# Designing a nanobody against the autoproteolytic subunit of DNA polymerase V

Target, from Enterobacteriaceae: MATFSAFENPAQDFITSRIDLNELLAPNQNSIYYFKAAGECMIEGGISEGDLLVVDSSLNPEHGCIVIAVVEAEFIVRQLHLHPVVQLTPLNVKFKPIIIANEDTLDIFGVVTFIIKSAK

Starting nanobody: QVQLQESGGGLEQAGDSLRLSCAASGLILSFPVTGWFRQAPGKEREFVAYIRSFDDETYYTNSVKGRFTISRDNAKNTVYLQMNSLKPEDTAVYYCARKNNNGPSTSEEDYDYWGQGTQVTVSS

A model of the two together, with the target as the first chain:
Amino acid sequence: MATFSAFENPAQDFITSRIDLNELLAPNQNSIYYFKAAGECMIEGGISEGDLLVVDSSLNPEHGCIVIAVVEAEFIVRQLHLHPVVQLTPLNVKFKPIIIANEDTLDIFGVVTFIIKSAK
Amino acid sequence: QVQLQESGGGLEQAGDSLRLSCAASGLILSFPVTGWFRQAPGKEREFVAYIRSFDDETYYTNSVKGRFTISRDNAKNTVYLQMNSLKPEDTAVYYCARKNNNGPSTSEEDYDYWGQGTQVTVSS
């Protein structure tokens, strides 16, 4: 497996890698991406530093999904809440949610469908 | 309420150029994939081009490759279709459409929002 890294916001968790297969595949067939989890923002949701996240970019994000969002040009992993207000919620009581103002839009890259943990 | 509005259509002569615009409003989620489709009189609506916002990947139906260019302006939340070397066969109502995810598609049933269309007429 080829591994790529994407750096996240240093004040919170970050995703350090993304596997991009676009050069190897037709564009319409390349909806699955792999991200390497970083930081502690999702630890209470079972996502630890170094876990591999399988992300499906072809799924419509819904309330309660774990998503990869783009905030300030960085990929972050959060739980999406669409009501009562739109927010990106960490699954760690130590961290604050990101509230999306009504006049703003939220950029969702894709929906996390699997968390793959190394047993070591 | 999500609204897509096409503009820029009109009457042109073969060989001329025209730029269509698709402006979006009322979105909570950004435009990850935007497509252009067209429908000639008496025909089924057909795919023309798409652009995927996260990497600007583009794809074109064969009949427009090299003549049409799809692009976007993030600051204006607008997608453009630059149509060069127009042919009478390009005469159609042009629709923009948007998906709520980053899965690109050439199938109209996979698109979630549609504009009302703008007429392009190319005389010989």
């Amino acid at each position: 497996m080829a591994t790529f890294s994407a750096f996240e916001n240093p004040a919170q968790d970050f995703i350090t890698s993304r596997i991009d297969l676009n050069e190897l595949l037709a564009p319409n067939q390349n909806s699955i991406y792999y991200f390497k989890a970083a930081g502690e923002c999702m630890i209470e949701g079972g996502i630890s530093e170094g876990d591999l996240l399988v992300v499906d970019s072809s799924l419509n994000p819904e309330h309660g999904c774990i998503v990869i969002a783009v905030v300030e040009a960085e990929f972050i992993v959060r739980q999406l809440h669409l009501h009562p207000v739109v927010q990106l919620t960490p699954l760690n009581v130590k961290f604050k949610p990101i509230i999306i103002a009504n006049e703003d839009t939220l950029d969702i890259f894709g929906v996390v469908t699997f968390i793959i943990k190394s047993a070591k | 309420q999500v609204q897509l509005q096409e503009s820029g259509g009109g009457l042109e002569q073969a060989g001329d150029s025209l730029r269509l615009s698709c402006a979006a409003s009322g979105l909570i989620l950004s435009f990850p994939v935007t497509g252009w489709f067209r429908q000639a009189p008496g025909k089924e609506r057909e795919f023309v081009a798409y652009i995927r916002s996260f990497d600007d990947e583009t794809y074109y139906t064969n009949s427009v490759k090299g003549r049409f260019t799809i692009s976007r302006d993030n600051a204006k939340n607008t997608v453009y279709l630059q149509m060069n070397s127009l042919k009478p066969e390009d005469t159609a109502v042009y629709y923009c459409a948007r998906k709520n995810n980053n899965g690109p598609s050439t199938s109209e049933e996979d698109y979630d929002y549609w504009g009302q269309g703008t007429q392009v007429t190319v005389s010989s």

Residues are numbered sequentially along each chain, with no antibody numbering scheme. The binder starts with CDR1 against the target's P61, V86 and L106, CDR2 against its Y33 and F109, and CDR3 along its S57–N60 loop. All structures and binding changes here are computational predictions rather than measurements.

## Design 1

Q: Binder R52, in CDR2, only grazes target N30 and Y33. What does R52→N do?

A: By the model, the design is far less likely to bind, and its position on the target is uncertain. Such faint original contacts do not explain the loss.

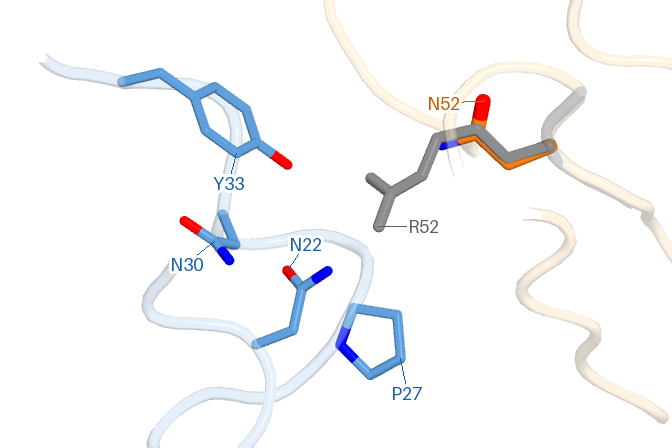
R52→N overlaid on the earlier pose near target N30 and Y33, with the old side chain gray, the new one orange and target residues blue. These views use one predicted model apiece and draw its polar contacts as dashes; the text follows the consensus of the predictions, so the two can differ.

## Design 2

Q: Binder N102, in CDR3, packs against target S57, pairs with its backbone, and hydrogen-bonds to the target backbone at I108 and F109. How does N102→T fare?

A: Binding is less likely, by the model, and no reliable placement emerges. Threonine may lack the reach of asparagine's amide toward that backbone.

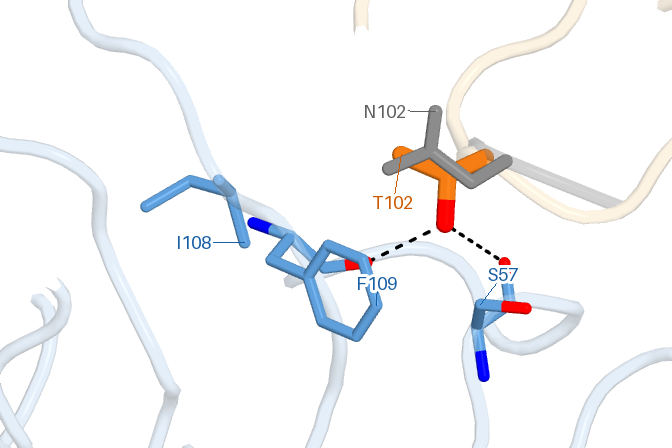
N102→T with target S57, I108 and F109.

## Design 3

Q: Binder L29, in CDR1, rests on target P61 and L106. Binder N101, in CDR3, lies against target S58 and L59 and hydrogen-bonds to N60 and the S58 backbone. What follows from L29→N with N101→H?

A: The model finds the pair less likely to bind and cannot place it with confidence. Lost hydrophobic packing or disturbed hydrogen bonds could each be responsible.

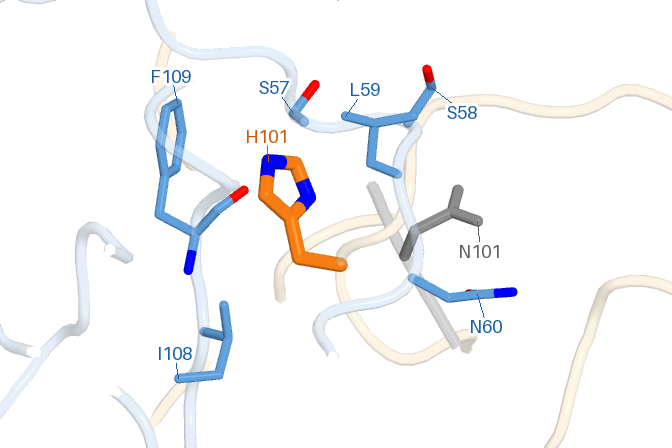
N101→H with target S57–N60, I108 and F109.

## Design 4

Q: Neither binder D55 (CDR2) nor P104 (CDR3) touches the target consistently. What happens with D55→K and P104→W?

A: Predicted binding becomes far less likely, with no settled pose. Contacts offer no explanation, though reversing a charge or removing a proline might reshape a loop.

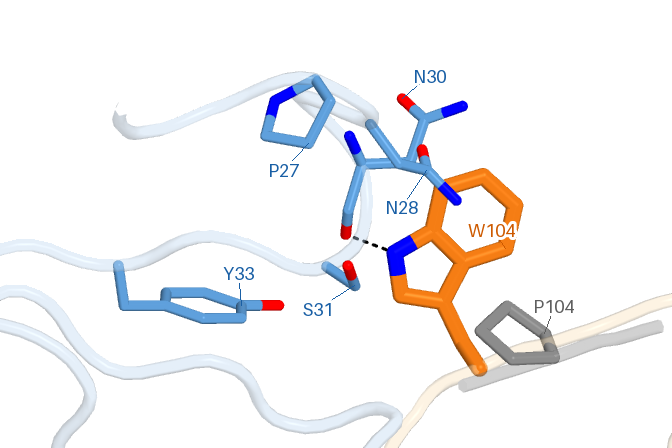
P104→W with target P27, N28, N30, S31 and Y33.

## Design 5

Q: What about R52→T, at the binder position that brushes target N30 and Y33?

A: This design is also far less likely to bind, by the model, and its placement is unreliable. Both short replacements fare badly, so arginine's length or charge may support the binder's own loops.

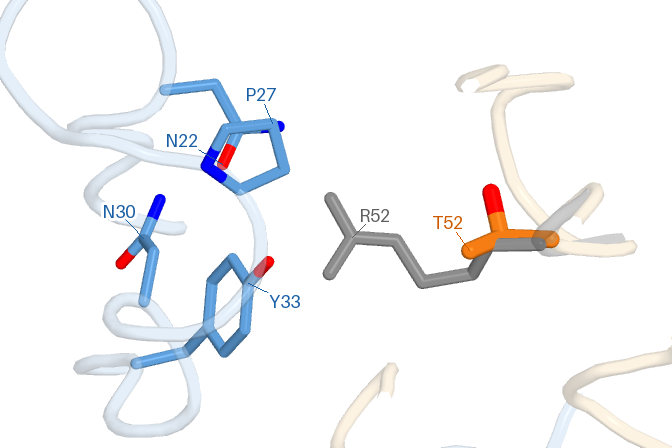
R52→T overlaid on the earlier pose near target N30 and Y33.

## Design 6

Q: Binder F54, in CDR2, packs against target Y33 and F109, while S105, in CDR3, has no lasting target contact. How do F54→L and S105→Y fare together?

A: The modelled chance of binding drops sharply, and the pose is uncertain. Leucine may fit the aromatic patch poorly, but the added tyrosine could also be the cause.

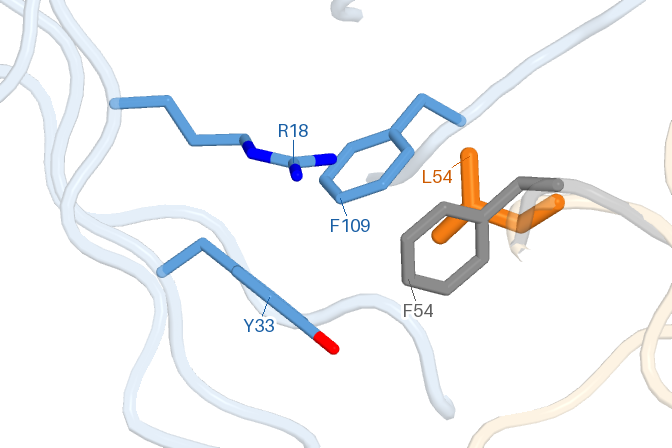
F54→L overlaid on the earlier pose near target R18, Y33 and F109.

## Design 7

Q: Binder G103, in CDR3, forms a backbone hydrogen bond with target S57. What does G103→A change?

A: The design is about as likely to bind, by the model, and is not kept. A103 retains the bond and touches target S58, while binder F54 picks up target F75. There appears to be room for a side chain here.

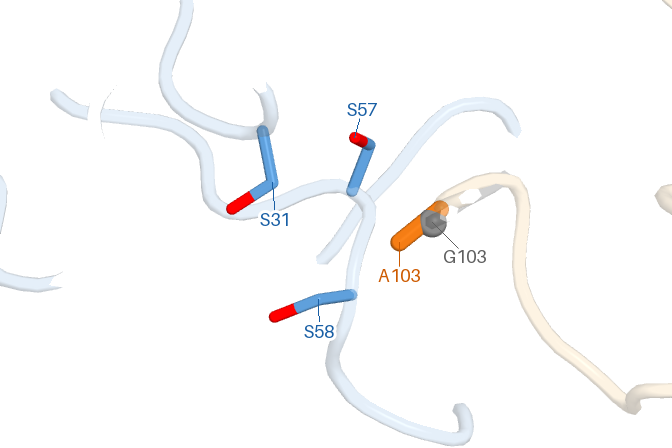
G103→A with target S31, S57 and S58.

## Design 8

Q: Binder S30, in CDR1, pairs backbone to backbone with target L106. What is the effect of S30→N?

A: The predicted likelihood of binding hardly moves, so serine stays. Asparagine preserves the pairing and adds packing and a hydrogen bond with target D107, so extra contacts need not bring a gain.

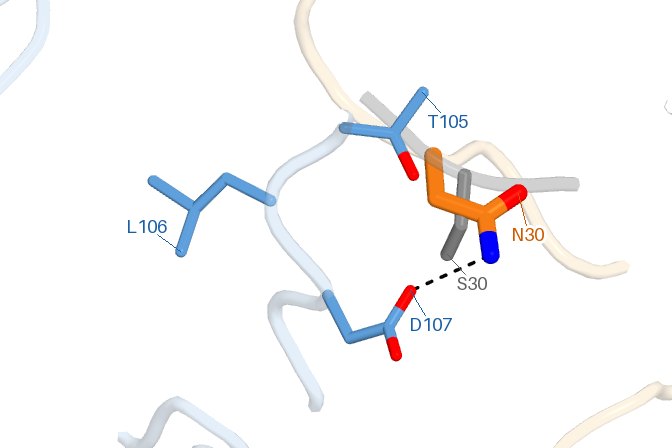
S30→N with target T105, L106 and D107.

## Design 9

Q: Binder I28, in CDR1, sits against target V86 and pairs with the backbone of target L106. How does I28→Q fare?

A: It is more likely to bind, by the model, and becomes the best design so far. Q28 itself only skims target L106. Binder L29 gives up packing on L106 for a backbone bond with target I108, binder F31 meets I108, and binder F54 meets target F75. The gain may come from the loop settling differently along the target's strand.

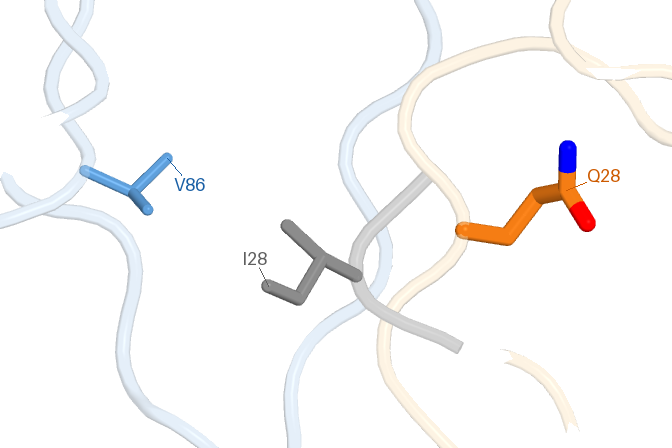
I28→Q with target V86.

## Design 10

Q: Binder N102 packs and pairs with target S57 and hydrogen-bonds to the target's F109 backbone. Binder D112, also in CDR3, just reaches target N60. What do N102→G and D112→E do?

A: The model rates the pair far less likely to bind than design 9 and gives no dependable pose. Losing the amide is a plausible cause, but D112→E may contribute.

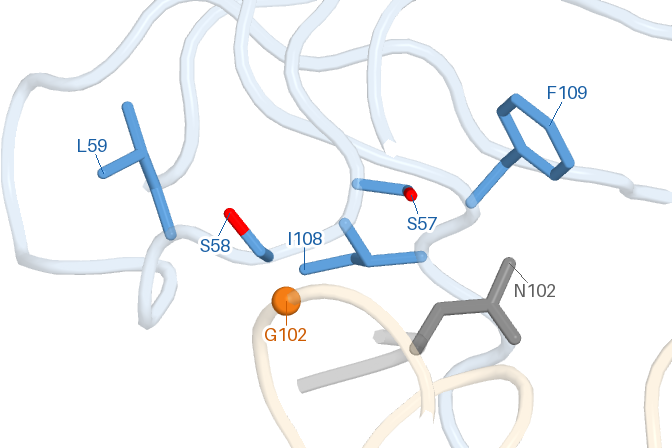
N102→G overlaid on the earlier pose near target S57–L59, I108 and F109.

## Design 11

Q: In the best design so far, binder S30 lightly touches target L106 and I108. What happens with S30→A?

A: By the model, binding is less likely. A30 pairs with the target's L106 backbone and packs against D107. Binder L29 returns to L106 but loses its I108 bond, and binder F31 leaves target V70 and D107. Since asparagine is tolerated, a small polar group may help position this loop.

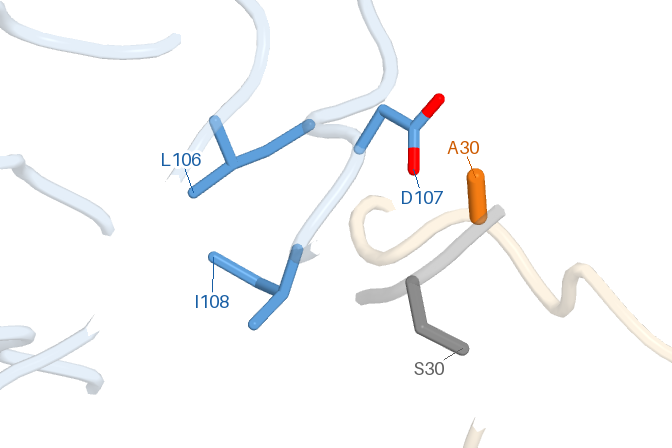
S30→A with target L106, D107 and I108.

## Design 12

Q: In CDR3, binder N100 rests against target N60, and G103 pairs with the backbone of target S57. What comes of N100→R with G103→H?

A: The design is more likely to bind, by the model, and both substitutions are carried forward. R100 still meets N60 and adds a salt bridge to target E62. H103 keeps the backbone bond and packs against target N30, S31 and S58.

Binder Q28 now reaches target V86 and the I100 and A101 backbone, while binder L29 loses its I108 bond and F31 leaves V70 and D107. Charge pairing and fuller packing could both help, but neither substitution is tested alone.

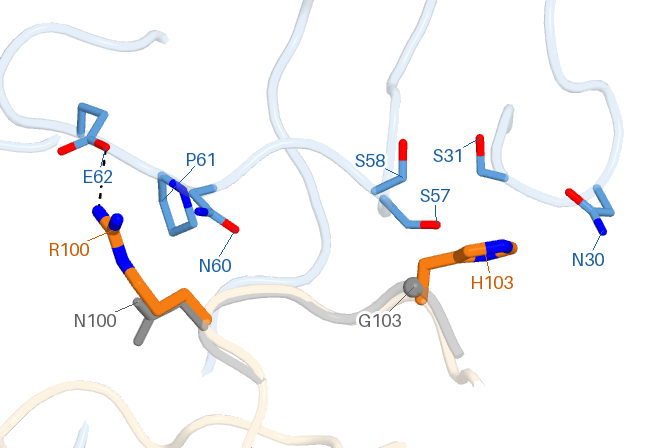
N100→R and G103→H with target N30, S31, S57, S58 and N60–E62.

## Design 13

Q: Binder Q28 now packs against target V86 and N102 and hydrogen-bonds to the target backbone at I100, A101 and L106. What does Q28→R do?

A: The model sees about the same chance of binding as for design 12, so glutamine remains. Arginine keeps these contacts and adds a bond to the target's D104 backbone. Either long hydrogen-bond donor seems to suit this spot.

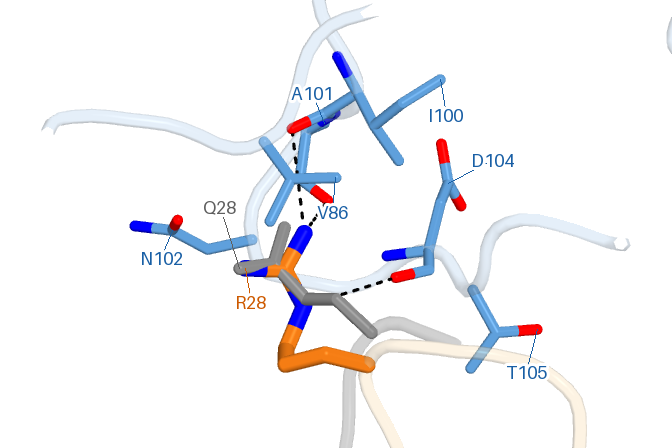
Q28→R with target V86, I100–N102, D104 and T105.

## Design 14

Q: Binder L27, in CDR1, makes only glancing contact with target D104 and T105. How does L27→S fare?

A: Binding is more likely, by the model, making this the best design so far. S27 merely brushes T105, so contacts do not explain the gain. A small polar residue may suit this edge better than a poorly buried leucine.

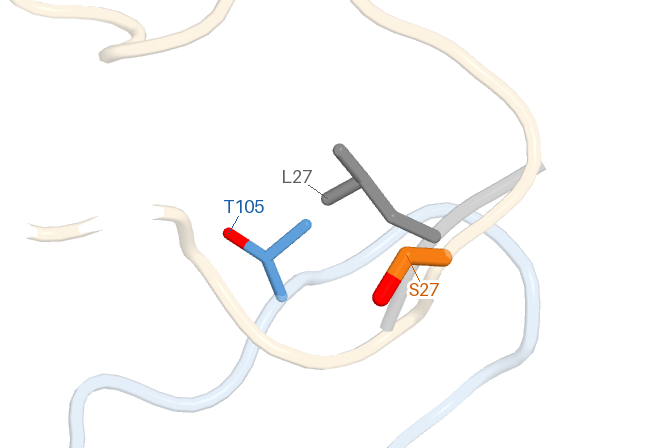
L27→S with target T105.

## Design 15

Q: Binder F54 now lies against target V70, D107, I108 and F109. What is the effect of F54→P?

A: Compared with design 14, the model finds it far less likely to bind. Proline touches target V70, F75 and F109 but loses D107 and I108, and binder R100 loses its bond to the target's P61 backbone. Proline probably covers too little of this patch and may distort CDR2.

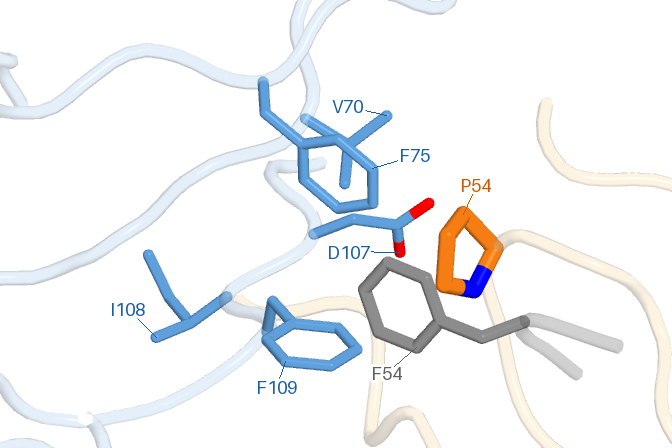
F54→P with target V70, F75 and D107–F109.

## Design 16

Q: Binder N102 pairs with the target's S57 backbone, packs against target F109 and hydrogen-bonds to its backbone. What does N102→G do alone?

A: The predicted chance of binding falls steeply. Glycine keeps the S57 bond but loses F109, while binder N101 gains packing on S57. Together with the threonine result, this suggests that asparagine's side chain ties CDR3 to the target's strand.

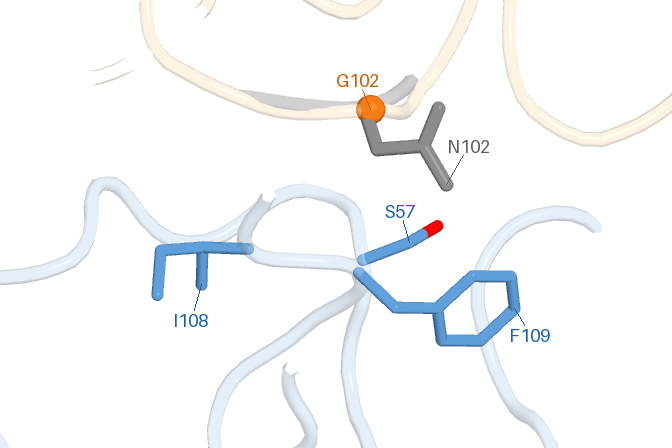
N102→G with target S57, I108 and F109.

## Design 17

Q: Binder S30 now hydrogen-bonds to the target's L106 backbone and both packs and hydrogen-bonds with target D107. What follows from S30→Y?

A: This design is far less likely to bind, by the model. Tyrosine only grazes L106. Binder F54 trades target D107 and I108 for F75, and binder Q28 gains packing on target N102. The ring is probably too bulky to let the backbones pair.

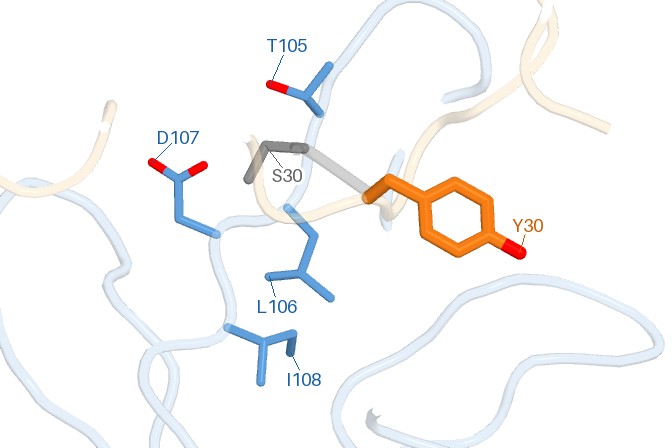
S30→Y with target T105–I108.

## The best design

Design 14 is the best overall, carrying L27→S, I28→Q, N100→R and G103→H. By the model, it is far more likely to bind than the starting nanobody, and its interface is predicted with confidence.

Final sequence: QVQLQESGGGLEQAGDSLRLSCAASGSQLSFPVTGWFRQAPGKEREFVAYIRSFDDETYYTNSVKGRFTISRDNAKNTVYLQMNSLKPEDTAVYYCARKRNNHPSTSEEDYDYWGQGTQVTVSS

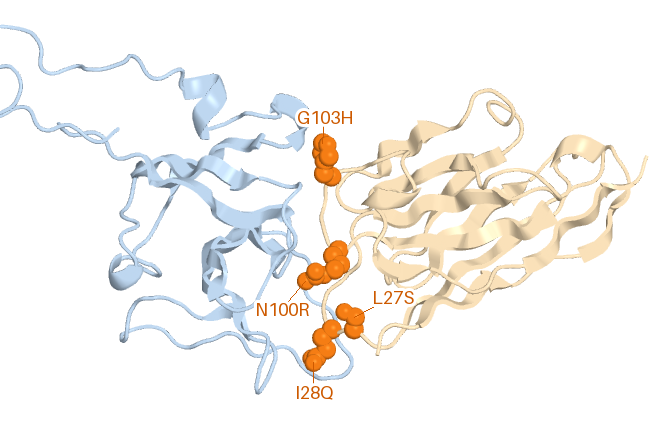
The final complex, with the target pale blue, the binder pale orange and the side chains that differ from the start as orange spheres.

## What this target wants from a binder

Along the target's L106–F109 stretch, the predictions favor backbone pairing by CDR1, with a long hydrogen-bond donor at binder position 28 and a small polar residue at 30. Serine is preferred to leucine at 27. Hydrophobic binder L29 covers target L82, L106 and I108, and aromatic F54 covers target V70 and D107–F109.

At the target's S57–E62 loop, they favor keeping binder N101 and especially N102, which bridges target S57 and F109. Binder R100, facing target E62, and H103, against target N30, S31 and S58, are favored as a pair.

The predictions argue against shortening binder R52 despite its faint contacts, replacing N102 with threonine or glycine, putting proline at 54, or putting alanine or tyrosine at 30.